The target was an archaeal ribosomal protein L7Ae/L30e/S12e/Gadd45 domain-containing protein.

Target sequence: MSVKELKEGIEEGKVVFGIKQALKVGKKAKNIFIAKDTRDSTVEKLEKAELAFDVLKSKEDLTKELNLDFACEVFCLYQGVSHKGAK

Starting nanobody, numbered sequentially rather than by an antibody scheme: QVQLVESGGALVQPGGSLRLSCAASGFTVNTAYMRWYRQAPGKEREWVAAINYDGRYTTYEDSVKGRFTISRDDARNTVYLQMNSLKPEDTAVYYCAAIVEERAPGTSRPEYANHWGQGTQVTVSS

Computed backbone of the complex, before any changes:
Amino acid sequence: MSVKELKEGIEEGKVVFGIKQALKVGKKAKNIFIAKDTRDSTVEKLEKAELAFDVLKSKEDLTKELNLDFACEVFCLYQGVSHKGAK
Amino acid sequence: QVQLVESGGALVQPGGSLRLSCAASGFTVNTAYMRWYRQAPGKEREWVAAINYDGRYTTYEDSVKGRFTISRDDARNTVYLQMNSLKPEDTAVYYCAAIVEERAPGTSRPEYANHWGQGTQVTVSS
């Protein structure tokens, strides 16, 4: 369910990648997801920013399932319609 | 084995109050990220509240801020959701969830894992 939702969001341009971008979106996010092997320091940043998150699969598994060219620890899904050009 | 058991769901009138409990076993709540979610009929499950490892940081979904309070009793290994000023739109099944740092199978590296309770029904109606 969650990986499918994330994959659909990527295809629709509703997802930003990485802890820096997720902190920028902040509480406007529909969902924040992390890989299960995310570094503790990254999780601390989400906690200190008071952002809730869900845990998915490993970075390796997510790279394969999402067809990414890079490993990523943090995925941030916007709410609503597609949001192209999000910084 | 990790288990989360919610209780306290009931039928209440608008403006009423209710306290949900989440009894945890198989881990200690002060080593986990504890959260409440809810799912209303015909809707997707949504996050409601969270409390961090040491209990200093609590966060809430906007529509419940000022009405709901997440708290923790480490001695009882239990998390609570105090719900005040209840509204019909708060009607949902409420789920306790935990993110626990665990040792990955076949490795010594820590990993984060989700655990969910089975839910407790809250109905706010005249």
């Amino acid at each position: 369910m969650s990986v499918k939702e994330l994959k659909e969001g990527i295809e629709e341009g509703k997802v930003v990648f990485g802890i820096k971008q997720a902190l920028k979106v902040g509480k406007k996010a529909k969902n924040i997801f992390i890989a299960k092997d995310t570094r503790d320091s990254t999780v601390e940043k989400l906690e200190k920013a008071e952002l809730a998150f869900d845990v998915l699969k490993s970075k390796e598994d997510l790279t394969k399932e999402l067809n990414l060219d890079f490993a990523c620890e943090v995925f941030c899904l916007y709410q609503g319609v597609s949001h192209k050009g999000a910084k | 084995q990790v288990q989360l058991v919610e209780s306290g769901g009931a039928l209440v009138q608008p403006g009423g109050s209710l306290r949900l409990s989440c009894a945890a076993s198989g881990f200690t709540v002060n080593t986990a990220y504890m959260r409440w979610y809810r799912q209303a009929p015909g809707k997707e499950r949504e996050w409601v509240a969270a409390i961090n490892y040491d209990g200093r940081y609590t966060t809430y979904e906007d529509s419940v801020k000022g009405r709901f309070t997440i708290s923790r009793d480490d001695a009882r290994n239990t998390v609570y959701l105090q719900m005040n000023s209840l509204k019909p739109e708060d009607t949902a099944v409420y789920y306790c969830a935990a993110i626990v740092e665990e040792r990955a199978p076949g490795t010594s590296r820590p990993e984060y894992a989700n655990h969910w309770g089975q839910g407790t029904q809250v109905t706010v109606s005249s």

All structures and binding outcomes here were computed predictions, and none was measured.

Round 1 put tryptophan in place of the binder's Arg35, a CDR1 residue that hydrogen-bonded to the backbone of target Phe53. Were this mutation adopted, the prediction ran, the target would be held far more weakly. No reliable pose emerged; the bulky ring probably could not reproduce that bond.

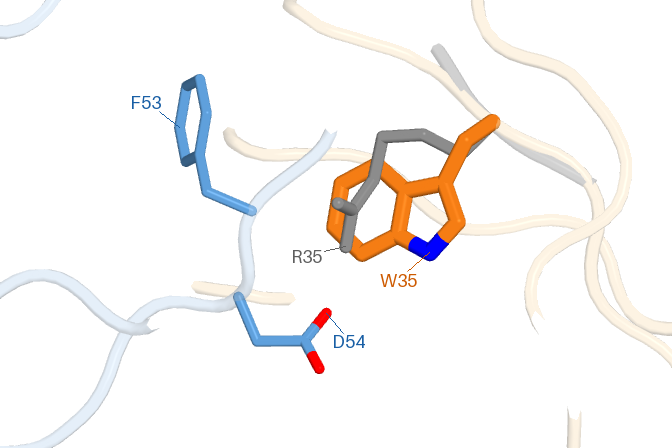
Tryptophan (orange) in place of Arg35 (gray), overlaid on the parent pose, with target Phe53 and Asp54 (blue). In every panel, a dashed line is a polar contact in that particular model; only those that persist from model to model count as bonds in the text.

Round 2 tried glycine in place of Arg35, the same partner of the target backbone. This rendered the binder far less potent in predicted binding, with no settled pose. Since both a large ring and no side chain failed, the position seemed to need a long hydrogen-bond donor.

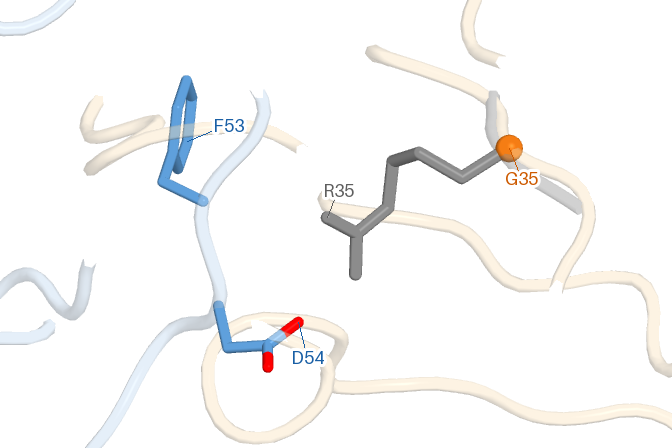
Glycine in place of Arg35, overlaid near target Phe53 and Asp54.

Round 3 put phenylalanine in place of Asn114 in CDR3, which lay against target Val55 and hydrogen-bonded to its backbone. Predicted binding was far worse than that of the parent sequence. The new contacts were uncertain, but phenylalanine's inability to form that bond was a likely cause.

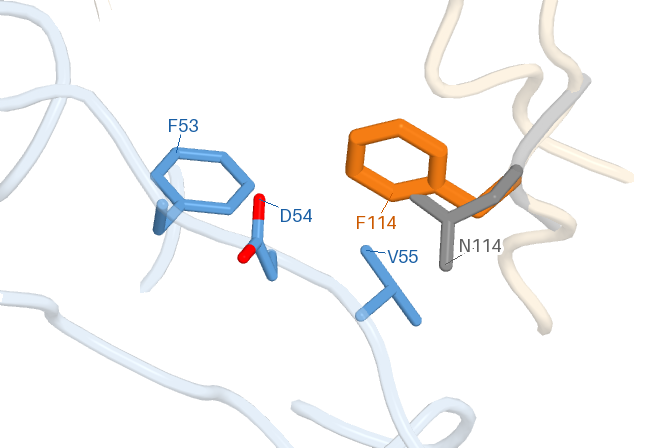
Phenylalanine in place of Asn114, with target Phe53, Asp54 and Val55.

Round 4 combined leucine in place of Tyr33 with aspartate in place of Glu111. The tyrosine had touched target Val43, Glu47 and Phe53, hydrogen-bonding to Glu47, while the binder's glutamate formed a salt bridge with target Lys36. Basically, the pair pushed computed binding downward. Without a dependable pose, neither mutation could be singled out.

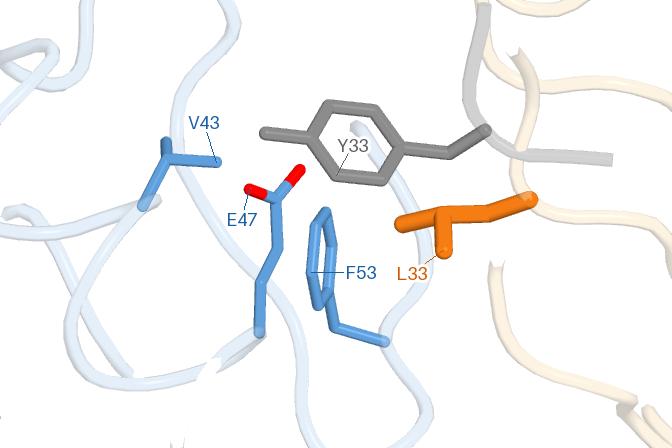
Leucine in place of Tyr33, with target Val43, Glu47 and Phe53.

Round 5 tested methionine in place of Asn114, the backbone partner of target Val55. With this mutation, the target was expected to be held far more weakly. The pose was unresolved. A flexible nonpolar chain had done as poorly as a ring, suggesting that the polar amide mattered.

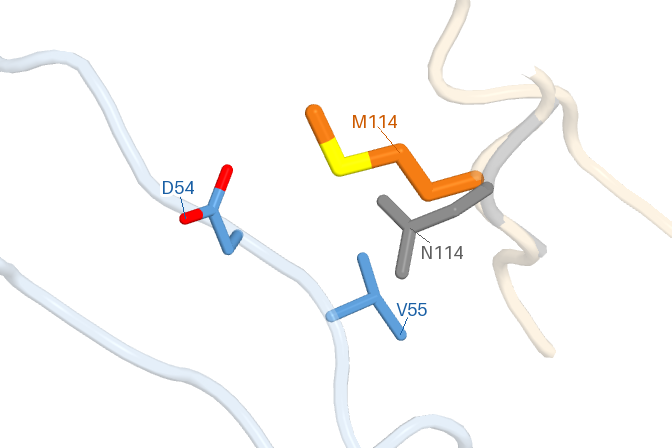
Methionine in place of Asn114, overlaid near target Asp54 and Val55.

Round 6 put lysine in place of Asn52, which hydrogen-bonded to target Glu47, and glutamate in place of Tyr112. That tyrosine had rested on target Val43 and Val55, bonded to Asp40 and paired backbones with Lys36. The mutations rendered the modelled binder far less potent. No clear pose formed; an acid beside target Asp40 and two valines plausibly contributed.

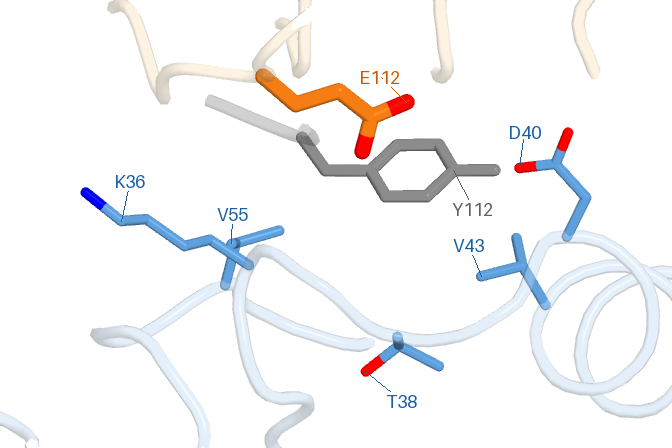
Glutamate in place of Tyr112, overlaid near target Lys36, Asp40, Val43 and Val55.

Round 7 introduced tryptophan in place of Tyr57 and asparagine in place of Thr59, both in CDR2. The tyrosine had grazed target Glu47 and Glu50, and the threonine sat against Glu50. Computed binding fell far below that of the parent sequence. There were no trustworthy contacts to explain why.

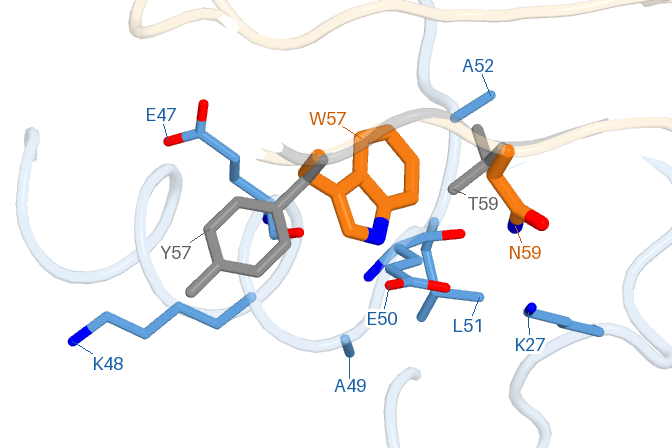
Tryptophan in place of Tyr57 and asparagine in place of Thr59, overlaid near target Glu47 and Glu50.

Round 8 paired histidine in place of Tyr53, which just brushed target Glu47, with glutamine in place of Glu111, the salt-bridge partner of target Lys36. In short, they pushed predicted binding sharply downward. The pose was uncertain. Losing the charge pair may have hurt, although that mutation was not tested alone.

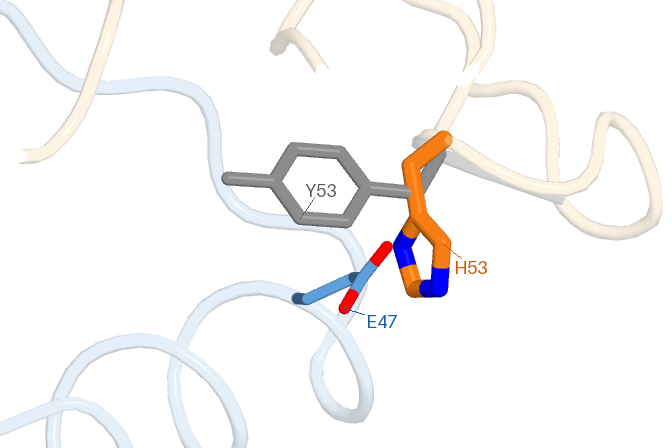
Histidine in place of Tyr53, overlaid near target Glu47.

Round 9 put methionine in place of Tyr33 and isoleucine in place of Asn114, residues that hydrogen-bonded to target Glu47 and the Val55 backbone, respectively. Had both been adopted, the modelled hold on the target would have been weaker. No firm pose resulted, but the decline fitted the other nonpolar replacements of Asn114.

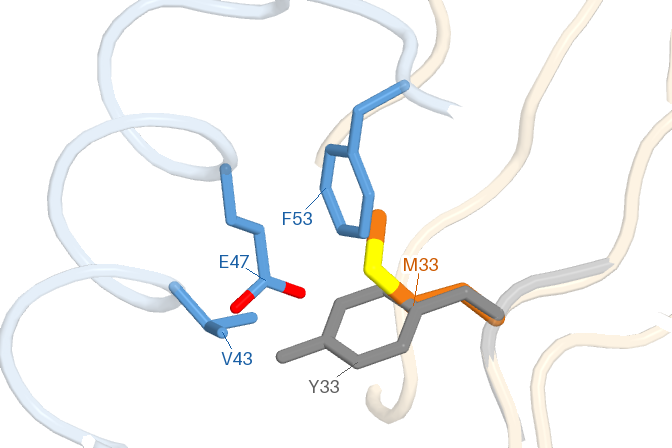
Methionine in place of Tyr33, overlaid near target Val43, Glu47 and Phe53.

Round 10 tried histidine in place of Thr59, which touched target Glu50, and methionine in place of Ile99, which nestled against target Phe53 and Val55. Together they rendered the binder far less potent in the prediction. It could not be placed reliably; perhaps one or both sites preferred a compact, branched side chain.

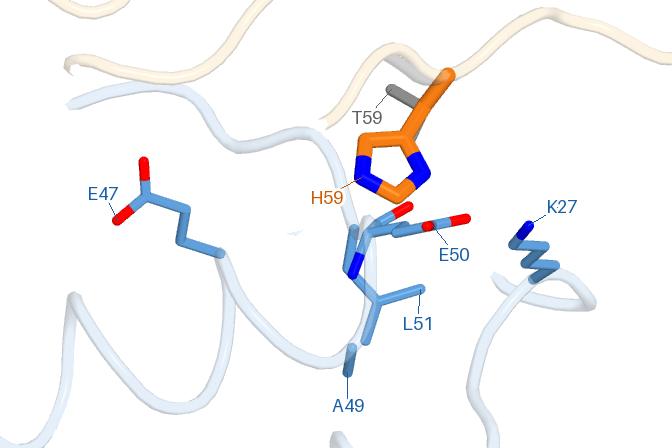
Histidine in place of Thr59, overlaid near target Lys27, Glu47 and Glu50.

Round 11 put lysine in place of Glu101 and tyrosine in place of Ala113. The glutamate had sat near the similarly charged target Asp40, while the alanine had no lasting contact. Predicted binding was far better than that of the parent sequence, and both mutations were carried forward.

Lys101 lay against target Asp40 in a salt bridge, and Tyr113 grazed target Lys36. Elsewhere, binder Glu111 met the acidic target Asp37, binder Glu44 lost its salt bridge to target Lys30, and binder Lys65 no longer neighbored target Lys27. Turning repulsion into attraction at position 101 was the likeliest explanation, though the two mutations were not separated.

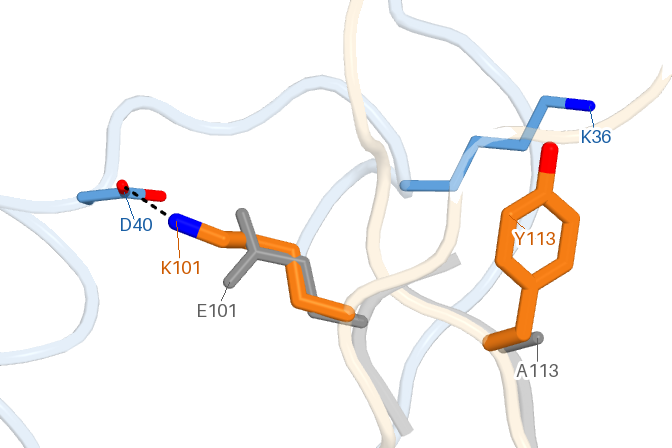
Lysine in place of Glu101 and tyrosine in place of Ala113, with target Lys36 and Asp40.

Round 12 tested alanine in place of Tyr112, which contacted target Lys36, Asp40, Val43 and Val55, and leucine in place of Tyr113, which skimmed target Lys36. Basically, this drove computed binding steeply downward. No convincing pose remained, probably because alanine offered neither a ring for the valines nor a hydroxyl for the aspartate.

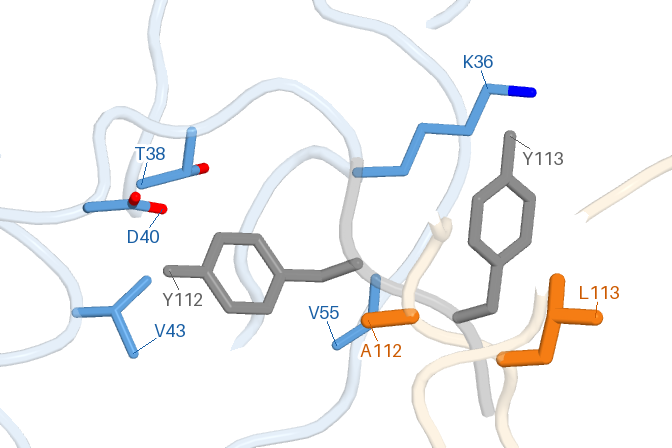
Alanine in place of Tyr112 and leucine in place of Tyr113, with target Lys36, Asp40, Val43 and Val55.

Round 13 put lysine in place of Arg35 and serine in place of Asn52, the hydrogen-bond partners of the target's Phe53 backbone and Glu47, respectively. With both adopted, the target was predicted to be held more tightly, and this variant became the parent sequence.

Lys35 kept the backbone bond and added a salt bridge to target Asp54, while Ser52 touched target Glu47 without bonding. Binder Tyr57 settled against target Glu47 and Lys48, and binder Tyr33 left target Val43 and bonded to the Leu51 backbone. The new charge pair, closer seating of CDR2, or both may have helped.

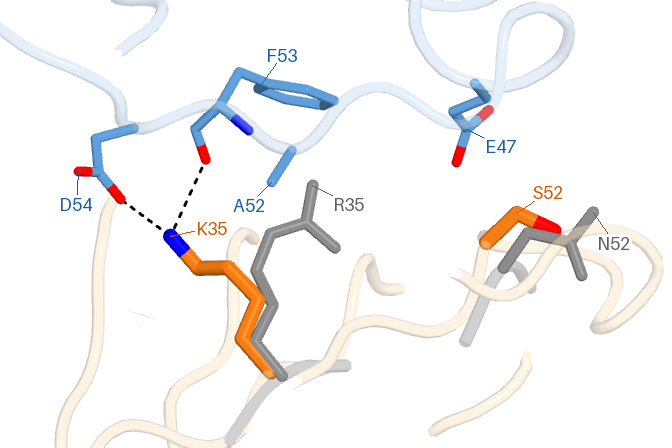
Lysine in place of Arg35 and serine in place of Asn52, with target Glu47, Phe53 and Asp54.

Round 14 tried serine in place of Tyr53, which now leaned on target Glu47 and bonded to it through the binder's backbone. The mutation rendered the binder more potent in predicted binding and was kept. Ser53 retained that bond and added another to the same glutamate, suggesting that a short hydroxyl suited the carboxylate better than a ring did.

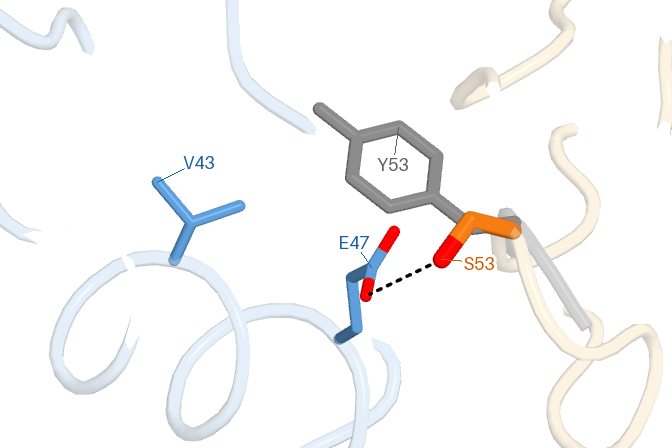
Serine in place of Tyr53, with target Val43 and Glu47.

Round 15 combined phenylalanine in place of Tyr33 with proline in place of Ile99. The tyrosine had contacted target Glu47, Phe53 and the Leu51 backbone, and the isoleucine target Phe53 and Val55. Modelled binding was far worse than that of the parent sequence. The pose was unresolved; proline may have distorted CDR3 and uncovered the nonpolar patch.

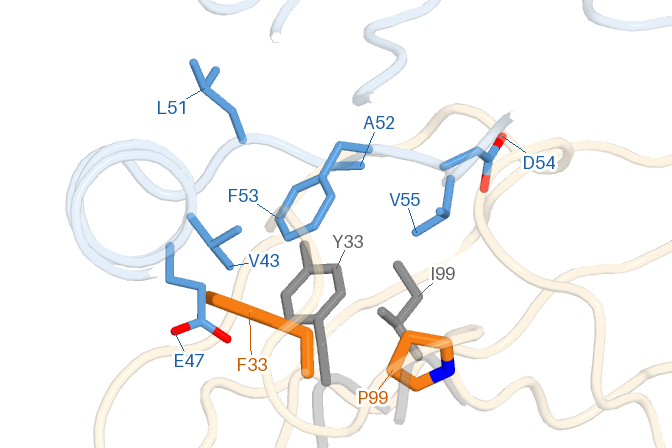
Phenylalanine in place of Tyr33 and proline in place of Ile99, overlaid near target Glu47, Leu51, Phe53 and Val55.

Round 16 put asparagine in place of Thr59, which touched target Glu50 and bonded to its backbone, and valine in place of Tyr112, which spanned target Lys36, Asp40, Val43 and Val55. In essence, they pushed predicted binding far downward. Asn59 kept the threonine's contacts and added a bond to target Lys27. Val112 still reached target Lys36 and Val55 but lost Asp40 and Val43, and binder Lys101 no longer pressed against target Asp40. The missing tyrosine therefore seemed the likelier cause.

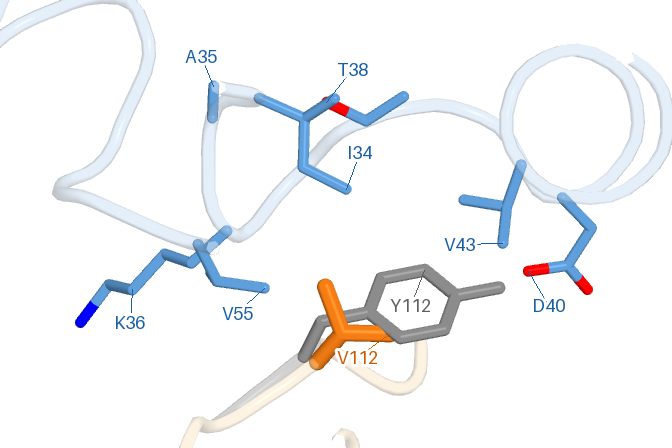
Valine in place of Tyr112, with target Lys36, Asp40, Val43 and Val55.

Round 17 paired tyrosine in place of Thr58, which scarcely reached target Glu50, with glutamate in place of Tyr112, the partner of target Asp40 and the two valines. Were these adopted, the expected hold on the target would be far weaker. No reliable pose appeared, and charge repulsion was again a plausible contributor.

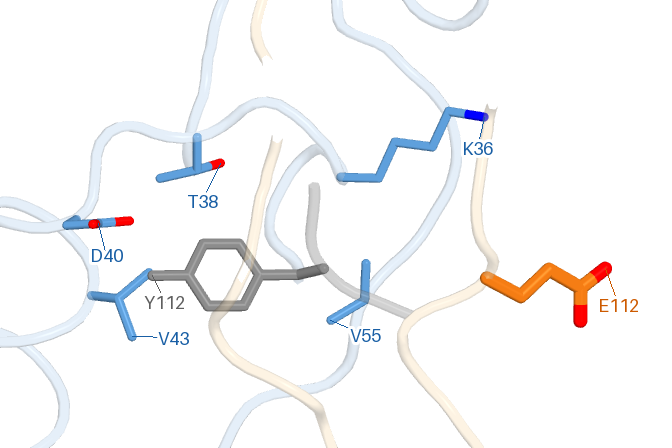
Glutamate in place of Tyr112, overlaid near target Lys36, Asp40, Val43 and Val55.

Round 18 put valine in place of Tyr33, which contacted target Glu47, Leu51 and Phe53, and tyrosine in place of Arg109, which bonded to the backbone of target Asp37. They rendered the binder about equally potent in the prediction, and the parent sequence stayed. Val33 touched only target Glu47, and Tyr109 made no lasting contact. The lost contacts were apparently dispensable, or offset by something unseen.

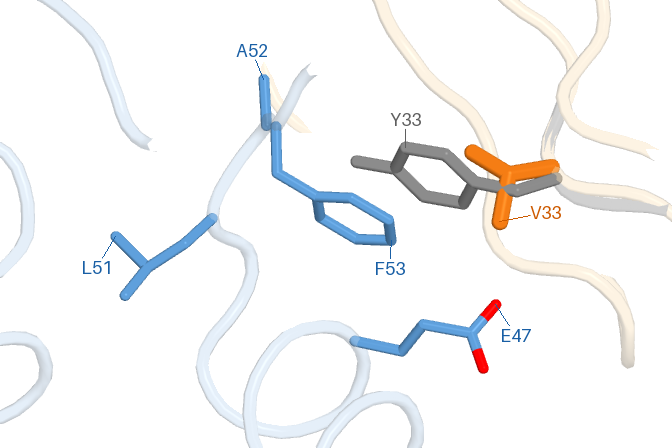
Valine in place of Tyr33, with target Glu47, Leu51 and Phe53.

The best design came from round 14 and was predicted to bind far better than the start, with a confidently modelled interface. It carried the new residues Lys35, Ser52, Ser53, Lys101 and Tyr113.

Final sequence: QVQLVESGGALVQPGGSLRLSCAASGFTVNTAYMKWYRQAPGKEREWVAAISSDGRYTTYEDSVKGRFTISRDDARNTVYLQMNSLKPEDTAVYYCAAIVKERAPGTSRPEYYNHWGQGTQVTVSS

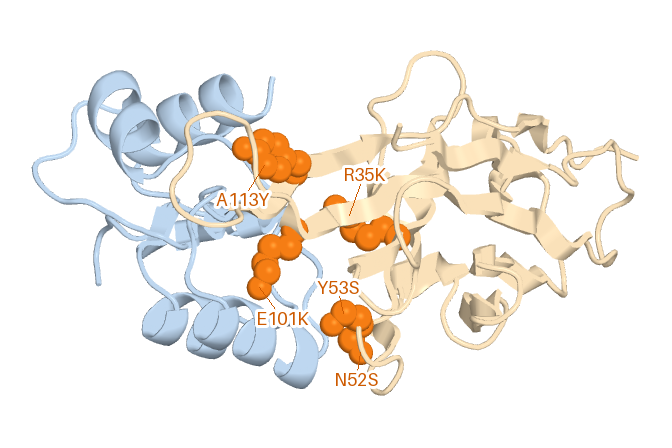
The final complex, with the target pale blue, the binder pale orange and side chains that differ from the start as orange spheres.

Overall, the predictions favored a binder that complemented the target's acids: lysines at 35 and 101 for target Asp54 and Asp40, and serines at 52 and 53 beside target Glu47. Of these, only Ser53 was tested alone. They also favored hydrogen bonds to the target's backbone, from a long donor at binder position 35 to Phe53 and from asparagine at 114 to Val55. Paired mutations pointed to tyrosine at 112, its ring on the target valines and its hydroxyl at Asp40, and more tentatively to keeping binder Thr59, Ile99 and Glu111. The predictions disfavored tryptophan or glycine at 35, nonpolar residues at 114, small residues at 112 and acids facing target Asp40.